The target is 5-hydroxyisourate hydrolase from *Mergibacter septicus*.

Target sequence: MPHLSTHILDLNLGKPAVNVKVELYQQQHDQGWLQLDQQLTNGEGRINRFNLSVPASLKSTLTHCYKLRFYSGEYYSPQFSFYPYIDILFQLDPTQSDYHIPLTLSPFGYSTYRGC

Starting design, an antibody Fv with a heavy chain (HC) and a light chain (LC), each numbered sequentially: VH: DVQLQESGPSLVKPSQTLSLTCSVTGDLDDIEAISWIRKFPGNRLEYMGFVYDGEMKYYNPSLKSRISITRDTSKNQYYLDLNSVTTEDTATYYCANAAMDYWGQGTLVTVSA VL: DIVLTQSPATLSVTPGNSVSLSCRASQSVGQYLHWYQQKSHESPRLLIKYAEELASGIPSRFSGSGSGTDFTLSINSVETEDFGMYFCQQSAGQTRTFGGGTKLEIK

The predicted pose of the binder on its target:
Amino acid sequence: MPHLSTHILDLNLGKPAVNVKVELYQQQHDQGWLQLDQQLTNGEGRINRFNLSVPASLKSTLTHCYKLRFYSGEYYSPQFSFYPYIDILFQLDPTQSDYHIPLTLSPFGYSTYRGC
Amino acid sequence: DVQLQESGPSLVKPSQTLSLTCSVTGDLDDIEAISWIRKFPGNRLEYMGFVYDGEMKYYNPSLKSRISITRDTSKNQYYLDLNSVTTEDTATYYCANAAMDYWGQGTLVTVSA
Amino acid sequence: DIVLTQSPATLSVTPGNSVSLSCRASQSVGQYLHWYQQKSHESPRLLIKYAEELASGIPSRFSGSGSGTDFTLSINSVETEDFGMYFCQQSAGQTRTFGGGTKLEIK
């Protein structure tokens, strides 16, 4: 079971983005999405480990494509920001054990990459 | 109250590393991150980056290959290192808190042969 | 990056009169626009945050307005201590940027 984590830096405040809702989804062969997990970033702006567990009956319907949904709009509310939420799609290689997907967040822009 | 003070050399030779220290005094709980900003001759300001901890930091992409901003948690000190300087790096360097409402006095660094 | 253009470059005023300084962004920054004052041989001082919010300890003769791409700093009844440089700064994008400044000088 891969270890998946994220870390959010708020560039407007120069601080970790705390209490950001992040949802994890896995893609189905019919292009649908199964929600696997939902967490809030902690006081360091982190989610250290997402739950990737899937009922055995559903495993054959799923691909290796995943999506994180970051609720950045709610985080900035009531101030306006450009993105109501941010979806980042990525593929997991089943032979790898660790994935870190950080987000550097601004009200009108973001960056992401595969971290360590 | 919080006070910030820049220190370091006022003269650096081209191709060397410019190294500055920001010393923070006062209520430590009010300072979570330190930014560095520089002002060039001609009044142009440039945001250089910040450090919150060893992992939480940001560098201006224009400087990313040359800049390092670090923190010594035991001494309440923050460091700016700028590698491979040229005369175009001559500027007054400031440290500030994350919100940029507390600024140091600034230190002029001249890069000259 | 988001470019901030300030105008005029220099503004001469007699104390007691009111002035307005302009900052225009190359793309929308919402309300993530801040104003700083810098007097000779001093550090910048935050005046206005988030376009309209007066920073702590700043006199009420200063005010800010605007959103999106066009912003104004107003000084009602300029005082002699108000002369110096004024900079706008945006925090909406991935890189904070500053305007080129307006010099406010005595007429």

Structures and outcomes here are computed, not measured: each change in binding reflects how a structure prediction model rated that variant's interface.

### Design 1: LC Tyr32→Val + LC Gly93→Leu

This pair of mutations left predicted binding essentially unchanged, so the starting design remained the current lead. In CDR-L1, Tyr32 had used its side chain to hydrogen-bond the backbone of the target's Phe80, and had also lain against Pro107 and Phe108. Val32 kept only the Pro107 contact. In CDR-L3, Gly93 gave up a backbone hydrogen bond to the target's Ser106, while Leu93 gained contact with Phe108. The new nonpolar contact may have offset the lost hydrogen bonds.

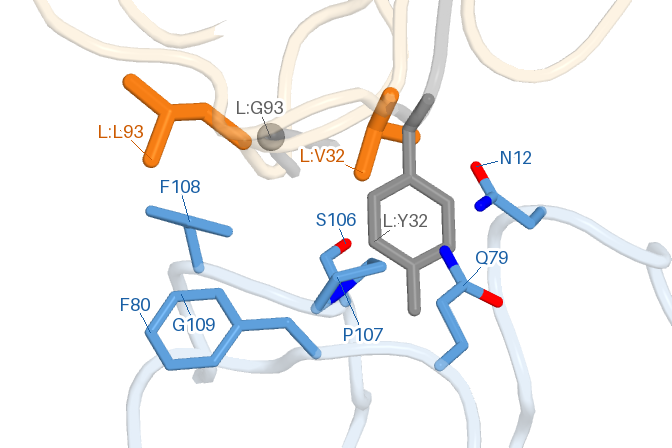
LC Tyr32→Val and LC Gly93→Leu, with old side chains gray, new ones orange and target residues blue, including Phe80, Ser106, Pro107 and Phe108. Throughout, dashed lines are the polar contacts of just the one model drawn; the discussion ignores those that don't recur across predictions.

### Design 2: HC Tyr58→Leu + LC Ser91→Met

With these two mutations, the design outperformed the starting design in silico and became the current lead. HC Tyr58, in CDR-H2, had made no steady contact with the target, and Leu58 only grazed Ser111. In CDR-L3, Ser91 had hydrogen-bonded the target's Asn12 through its side chain. Met91 contacted the same residue and hydrogen-bonded it through its own backbone instead. The larger Met side chain probably covered more of Asn12, but the two mutations were not tested apart.

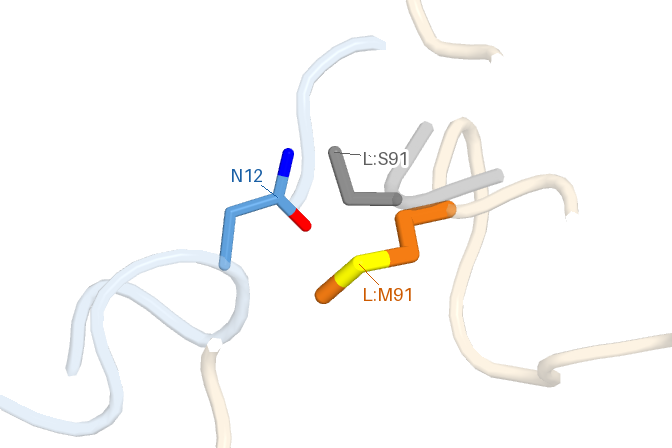
LC Ser91→Met beside the target's Asn12.

### Design 3: LC Met91→Ser + LC Gly93→Tyr

The modelled interface improved again, and this design became the current lead, keeping HC Leu58. Ser91 was restored, now hydrogen-bonding the target's Asn12 through both backbone and side chain. Tyr93 replaced the glycine's backbone hydrogen bond to Ser106 with contact against Phe108, a pairing of two aromatic residues that plausibly helped. Elsewhere, HC Glu55 in CDR-H2 gained contact with the target's Cys116 and a side-chain hydrogen bond to its backbone. The gain belongs to the pair, since neither mutation was isolated.

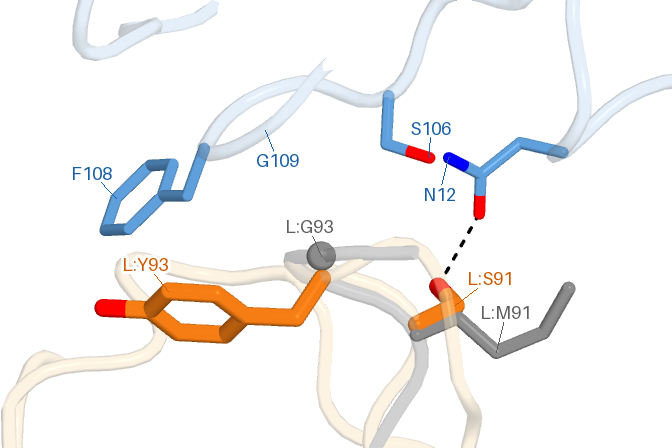
LC Met91→Ser and LC Gly93→Tyr, with the target's Asn12, Ser106, Phe108 and Gly109.

### Design 4: HC Met56→Val + LC Arg96→Met

This design was predicted to bind worse than the current lead, which was kept. In CDR-H2, Met56 had reached the target's His7, Leu9 and Thr104, whereas the shorter Val56 touched only Leu9. In CDR-L3, Arg96 lost its side-chain hydrogen bond to the backbone of Leu11, and Met96 made only marginal contact with Asn12. Reduced reach at position 56 and the missing hydrogen bond at 96 may both have contributed.

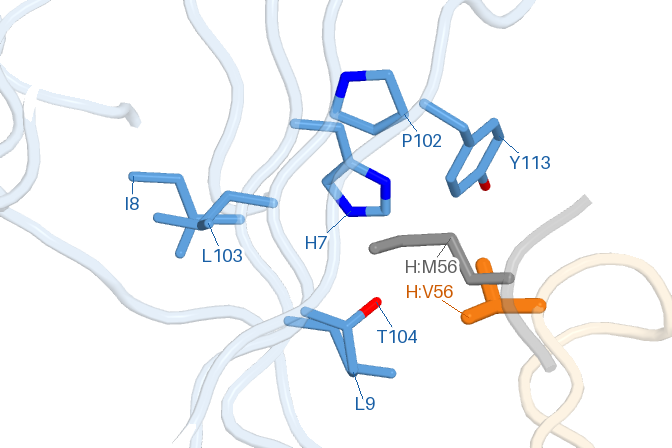
HC Met56→Val, with the target's His7, Leu9, Thr104 and neighboring residues.

### Design 5: LC Tyr32→Phe + LC Ala92→Ile

Together these mutations were expected to hurt binding badly, and the current lead stood. Phe32 has no hydroxyl, and the hydrogen bond to the backbone of the target's Phe80 disappeared, along with contacts to Phe80 and Phe108. Ile92, in CDR-L3, kept its backbone-to-backbone hydrogen bond with Phe108 and added contacts with Phe80 and Pro107. Design 1 had lost the same Tyr32 hydrogen bond without a drop, so the contacts don't explain the size of this one.

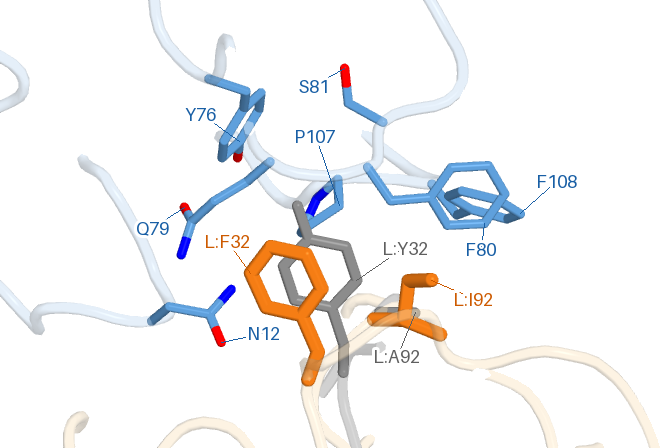
LC Tyr32→Phe and LC Ala92→Ile, with the target's Gln79, Phe80, Pro107 and Phe108.

### Design 6: LC Tyr32→Asp + LC Ser91→Arg

The modelled interface deteriorated sharply, and neither mutation was carried forward. Tyr32 had rested against the target's Phe80, Pro107 and Phe108, and Ser91 had made its two hydrogen bonds to Asn12. Neither Asp32 nor Arg91 could be placed with confidence, so no replacement contacts can be described. A charged Asp probably suited that largely nonpolar patch poorly, though the share owed to the bulky Arg is unknown.

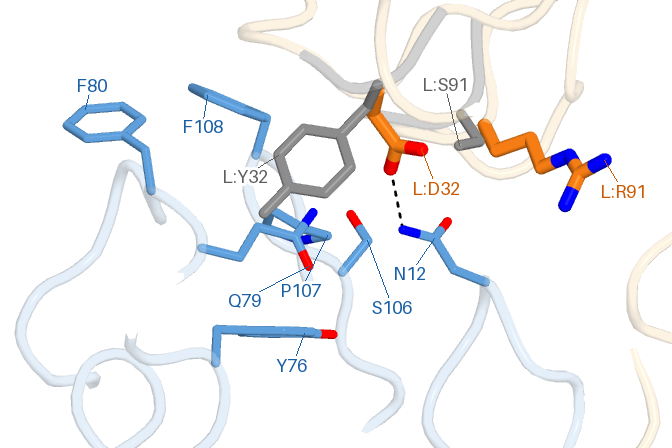
LC Tyr32→Asp and LC Ser91→Arg, with the target's Asn12, Phe80, Pro107 and Phe108.

### Design 7: HC Glu32→Gln + HC Phe50→Leu

Predicted binding held level, and the current lead stayed in place. In CDR-H1, Glu32 had contacted the target's Lys15, while the uncharged Gln32 only brushed Gly14 and Lys15. In CDR-H2, Phe50 had touched Leu9 and Leu11, and Leu50 kept Leu11 alone. Leu50 is still nonpolar, which may be why the change was tolerated.

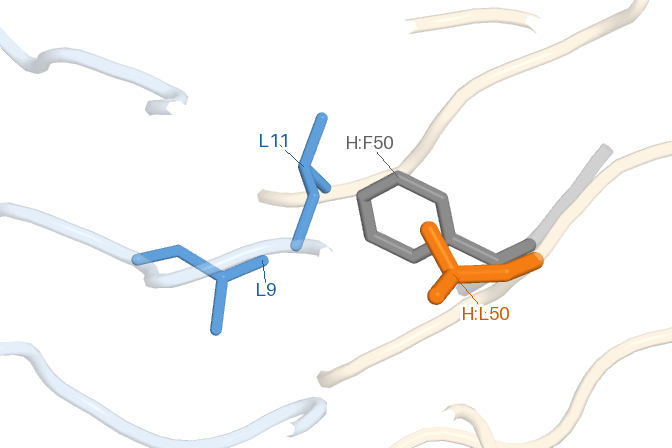
HC Phe50→Leu against the target's Leu9 and Leu11.

### Design 8: HC Glu55→Trp + LC Val29→Phe + LC Tyr93→Met

This triple mutant underperformed the current lead in silico and was set aside. Trp55 kept the backbone hydrogen bond to the target's Tyr113 and spread over His7, His100, Pro102 and Tyr113, but lost Glu55's contact with Cys116 and its hydrogen bond there. In CDR-L1, Phe29 made fuller contact with Phe108 than Val29 had, and Met93 still touched Phe108. More contacts did not bring a better prediction, and the contacts alone don't show why.

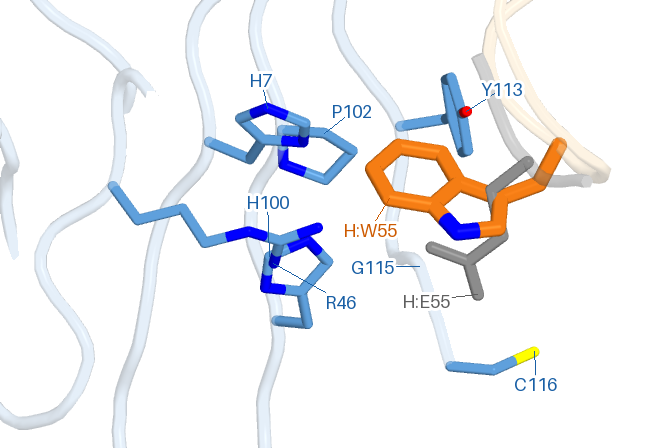
HC Glu55→Trp, with the target's His7, His100, Pro102, Tyr113 and Cys116.

### Design 9: HC Phe50→Ile + LC Val29→Leu

The pair was predicted to bind worse, leaving the current lead unchanged. Ile50 kept contact with the target's Leu11 but lost Leu9, just as Leu50 had in design 7. LC position 29 touched Phe108 only marginally before and after. HC Glu55 also lost its contact and hydrogen bond with Cys116, but design 7 had lost those too without a penalty. The contacts therefore leave the difference between the two designs unexplained.

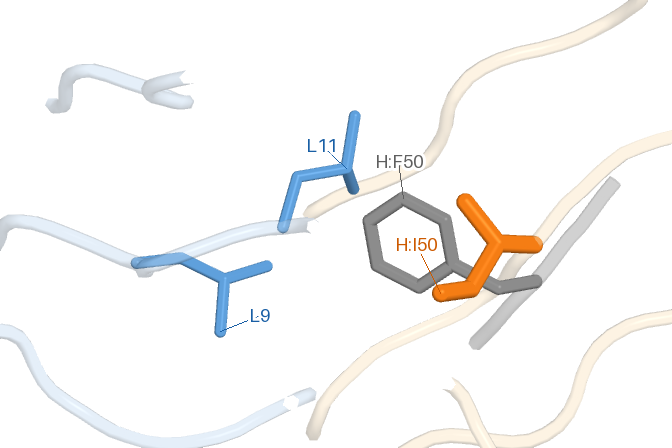
HC Phe50→Ile against the target's Leu9 and Leu11.

### Design 10: HC Glu32→Leu + LC Gln94→Leu

In silico, this design fell short of the current lead, which was retained. Leu32 lost contact with the target's Lys15. In CDR-L3, Gln94 had formed side-chain hydrogen bonds to Thr104, Ser106 and Ser111 and to the backbone of Thr104, Gly109 and Ser111. Leu94 still lay against Gly109, Tyr110 and Ser111 but made none of those bonds. Leucine's side chain cannot hydrogen-bond, which probably accounts for part of the loss.

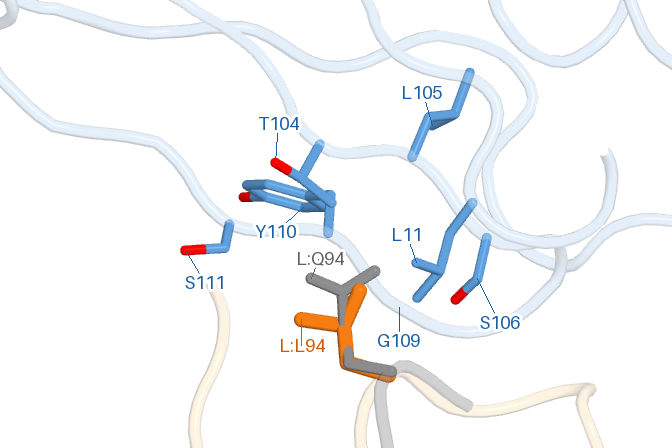
LC Gln94→Leu, with the target's Thr104, Ser106, Gly109, Tyr110 and Ser111.

### Design 11: HC Ala33→Gly + HC Ala98→Lys

Predicted binding was far worse, and the current lead was kept. In CDR-H1, Ala33 had contacted the target's Gly14 and shared a backbone-to-backbone hydrogen bond with it. In CDR-H3, Ala98 had sat at the edge of Leu11, Asn12, Leu13 and Gly14. Neither new residue was confidently placed. A long, charged Lys beside two leucines was probably unfavorable, but the mutations were not separated.

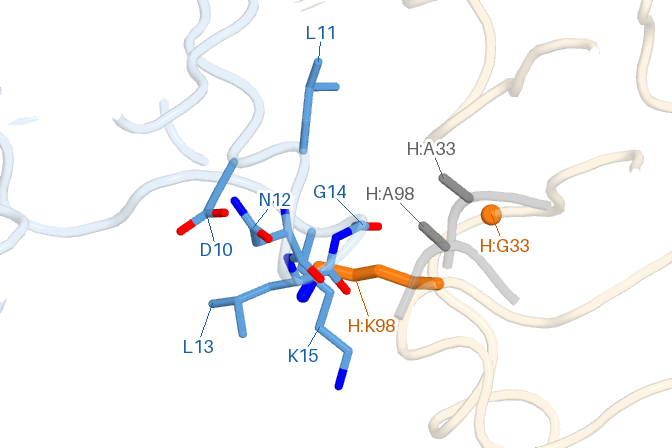
HC Ala33→Gly and HC Ala98→Lys laid onto the earlier design's pose, near the target's Leu11, Leu13, Gly14 and Lys15.

### Design 12: HC Ile31→Glu + HC Ala98→Asn

These mutations were expected to hurt binding, and the current lead went unchanged. Ile31, in CDR-H1, had only skimmed the target's Gly14 and Lys15, and Glu31 made no steady contact. Asn98 did touch Gly14 more fully than Ala98 had, yet HC Glu55 lost its contacts with Tyr113 and Cys116. A polar Asn may be a poor match for nearby Leu11 and Leu13.

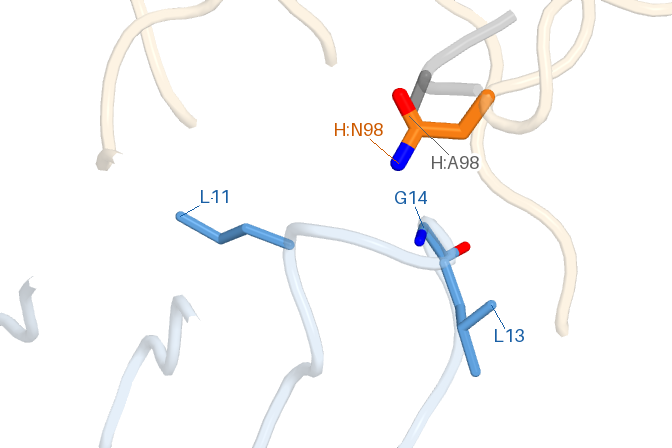
HC Ala98→Asn, with the target's Leu11, Leu13 and Gly14.

### Design 13: LC Tyr32→Phe + LC Tyr93→Leu

The modelled interface deteriorated, so the current lead carried on. Phe32 contacted the target's Gln79, Pro107 and Phe108 but again lacked the hydrogen bond to the backbone of Phe80. Leu93 kept Tyr93's contact with Phe108, though without an aromatic ring. Either loss could have contributed.

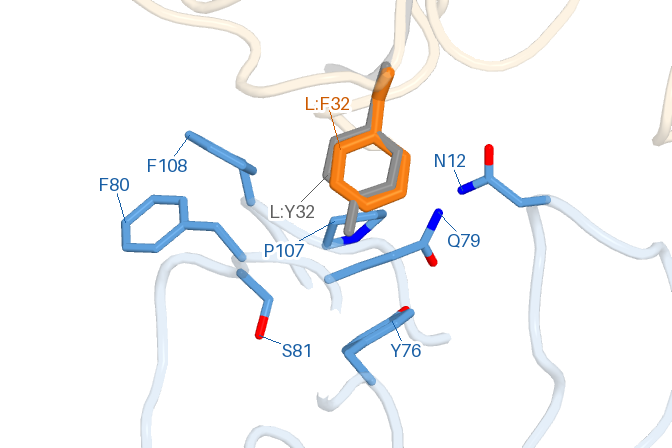
LC Tyr32→Phe, with the target's Gln79, Phe80, Pro107 and Phe108.

### Design 14: LC Tyr32→Pro + LC Ser91→Ala + LC Ala92→Gly

This design was predicted to bind far worse, and none of its mutations was kept. The current lead had Tyr32 on Phe80, Pro107 and Phe108 of the target, Ser91 bonded to Asn12, and Ala92 paired with Phe108 through the backbone. None of the three replacements was placed confidently. Pro32 and Ala91 lack the side-chain groups that had formed hydrogen bonds, a likely part of the cost.

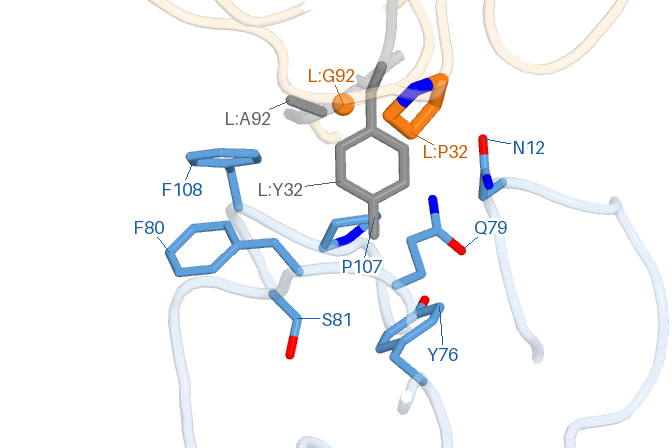
LC Tyr32→Pro and LC Ala92→Gly, with the target's Phe80, Pro107 and Phe108.

### Design 15: HC Phe50→Glu + LC Ser91→Met

The design underperformed in silico, and the current lead was retained. Glu50 kept contact with the target's Leu11 but lost Leu9. Met91 still touched Asn12, now without either hydrogen bond. A negative charge facing leucines was probably unfavorable, and the lost bonds may have added to it.

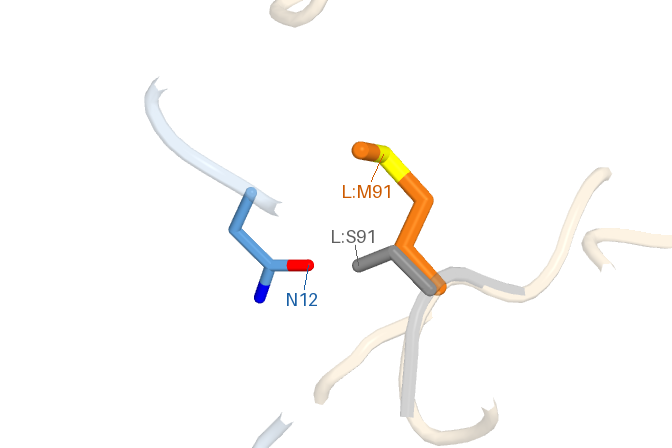
LC Ser91→Met beside the target's Asn12.

### Design 16: HC Ala98→Leu + HC Ala99→Pro + LC Arg96→Phe

This triple mutant outperformed the current lead in silico and replaced it. In CDR-H3, Leu98 made firm contact with the target's Leu11 and Gly14, where Ala98 had been marginal, and Pro99 reached Leu13. Phe96 exchanged Arg96's hydrogen bond to the backbone of Leu11 for direct contact with that residue. HC Ala33 lost its contacts with Gly14, so the gain came despite some losses. Added nonpolar contact around Leu11 and Leu13 is the likely reason, with credit shared among the three.

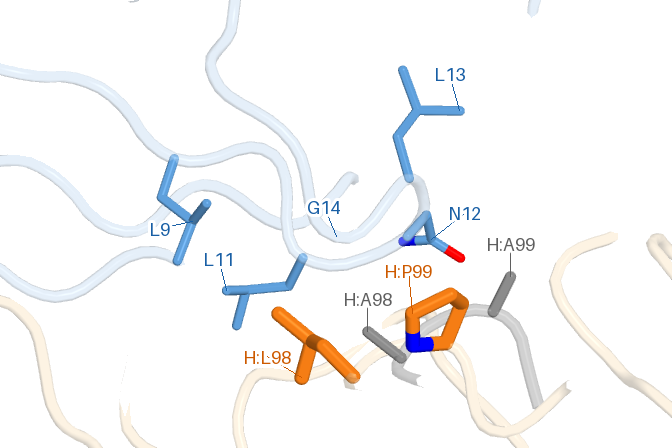
HC Ala98→Leu and HC Ala99→Pro, with the target's Leu11, Leu13 and Gly14.

### Design 17: LC Val29→Ile + LC Gln94→Leu

Predicted binding was worse than that of the current lead, which was kept. Ile29 stayed at the margin of the target's Phe108, as Val29 had. Leu94 again contacted Gly109, Tyr110 and Ser111 but lost the hydrogen bonds to Thr104, Ser106 and Ser111. As in design 10, the missing polar side chain is the likelier cause.

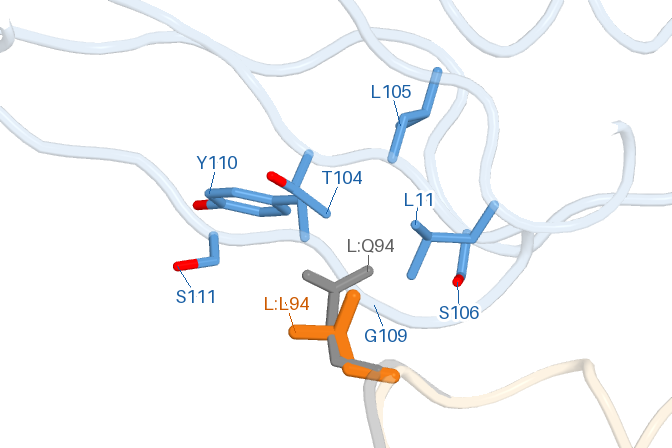
LC Gln94→Leu, with the target's Thr104, Ser106, Gly109, Tyr110 and Ser111.

### The best design and what this target wants

Design 16 was the overall best, and was predicted to bind far better than the starting design. It carries HC Leu58, Leu98 and Pro99, and LC Tyr93 and Phe96.

Final design: VH: DVQLQESGPSLVKPSQTLSLTCSVTGDLDDIEAISWIRKFPGNRLEYMGFVYDGEMKLYNPSLKSRISITRDTSKNQYYLDLNSVTTEDTATYYCANLPMDYWGQGTLVTVSA VL: DIVLTQSPATLSVTPGNSVSLSCRASQSVGQYLHWYQQKSHESPRLLIKYAEELASGIPSRFSGSGSGTDFTLSINSVETEDFGMYFCQQSAYQTFTFGGGTKLEIK

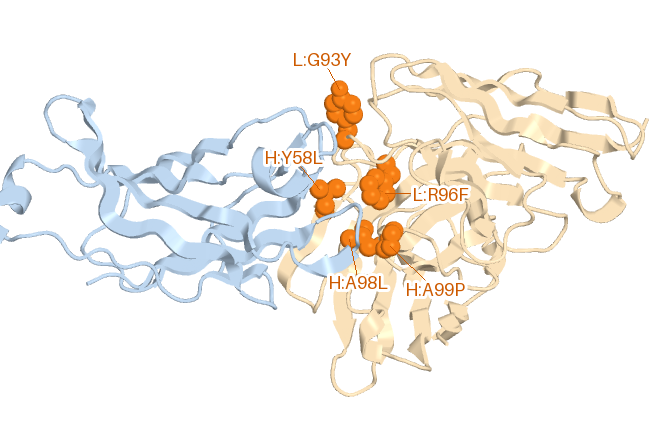
The whole final complex, target pale blue and binder pale orange, with side chains that differ from the start shown as orange spheres.

The predictions favor nonpolar side chains facing the target's Leu9, Leu11 and Leu13. HC Leu98, HC Pro99 and LC Phe96 improved the design as a group, while Lys or Asn at HC 98 appeared only in weaker designs. HC Phe50 is best left alone: Leu was tolerated, but Ile and Glu came with losses. HC Met56 also seems worth keeping for its reach.

On the light chain, the clearest advice is to keep Gln94, whose side chain hydrogen-bonds the target's Thr104, Ser106 and Ser111. Leu there accompanied a loss both times, with different partners. Tyr32 is favored beside Phe80, Pro107 and Phe108: Phe, Asp and Pro all came with losses, and Val was neutral only in the starting design. Ser91 suits Asn12, although Met served in one earlier design. Tyr93 is preferred against Phe108, since replacing it with Met or Leu accompanied losses.

The predictions advise against charge near the leucines, and against trading Gln94's hydrogen bonds for nonpolar contact. They also warn against counting contacts alone, as HC Trp55 showed. Most mutations were tested together, so the lessons for single positions remain tentative.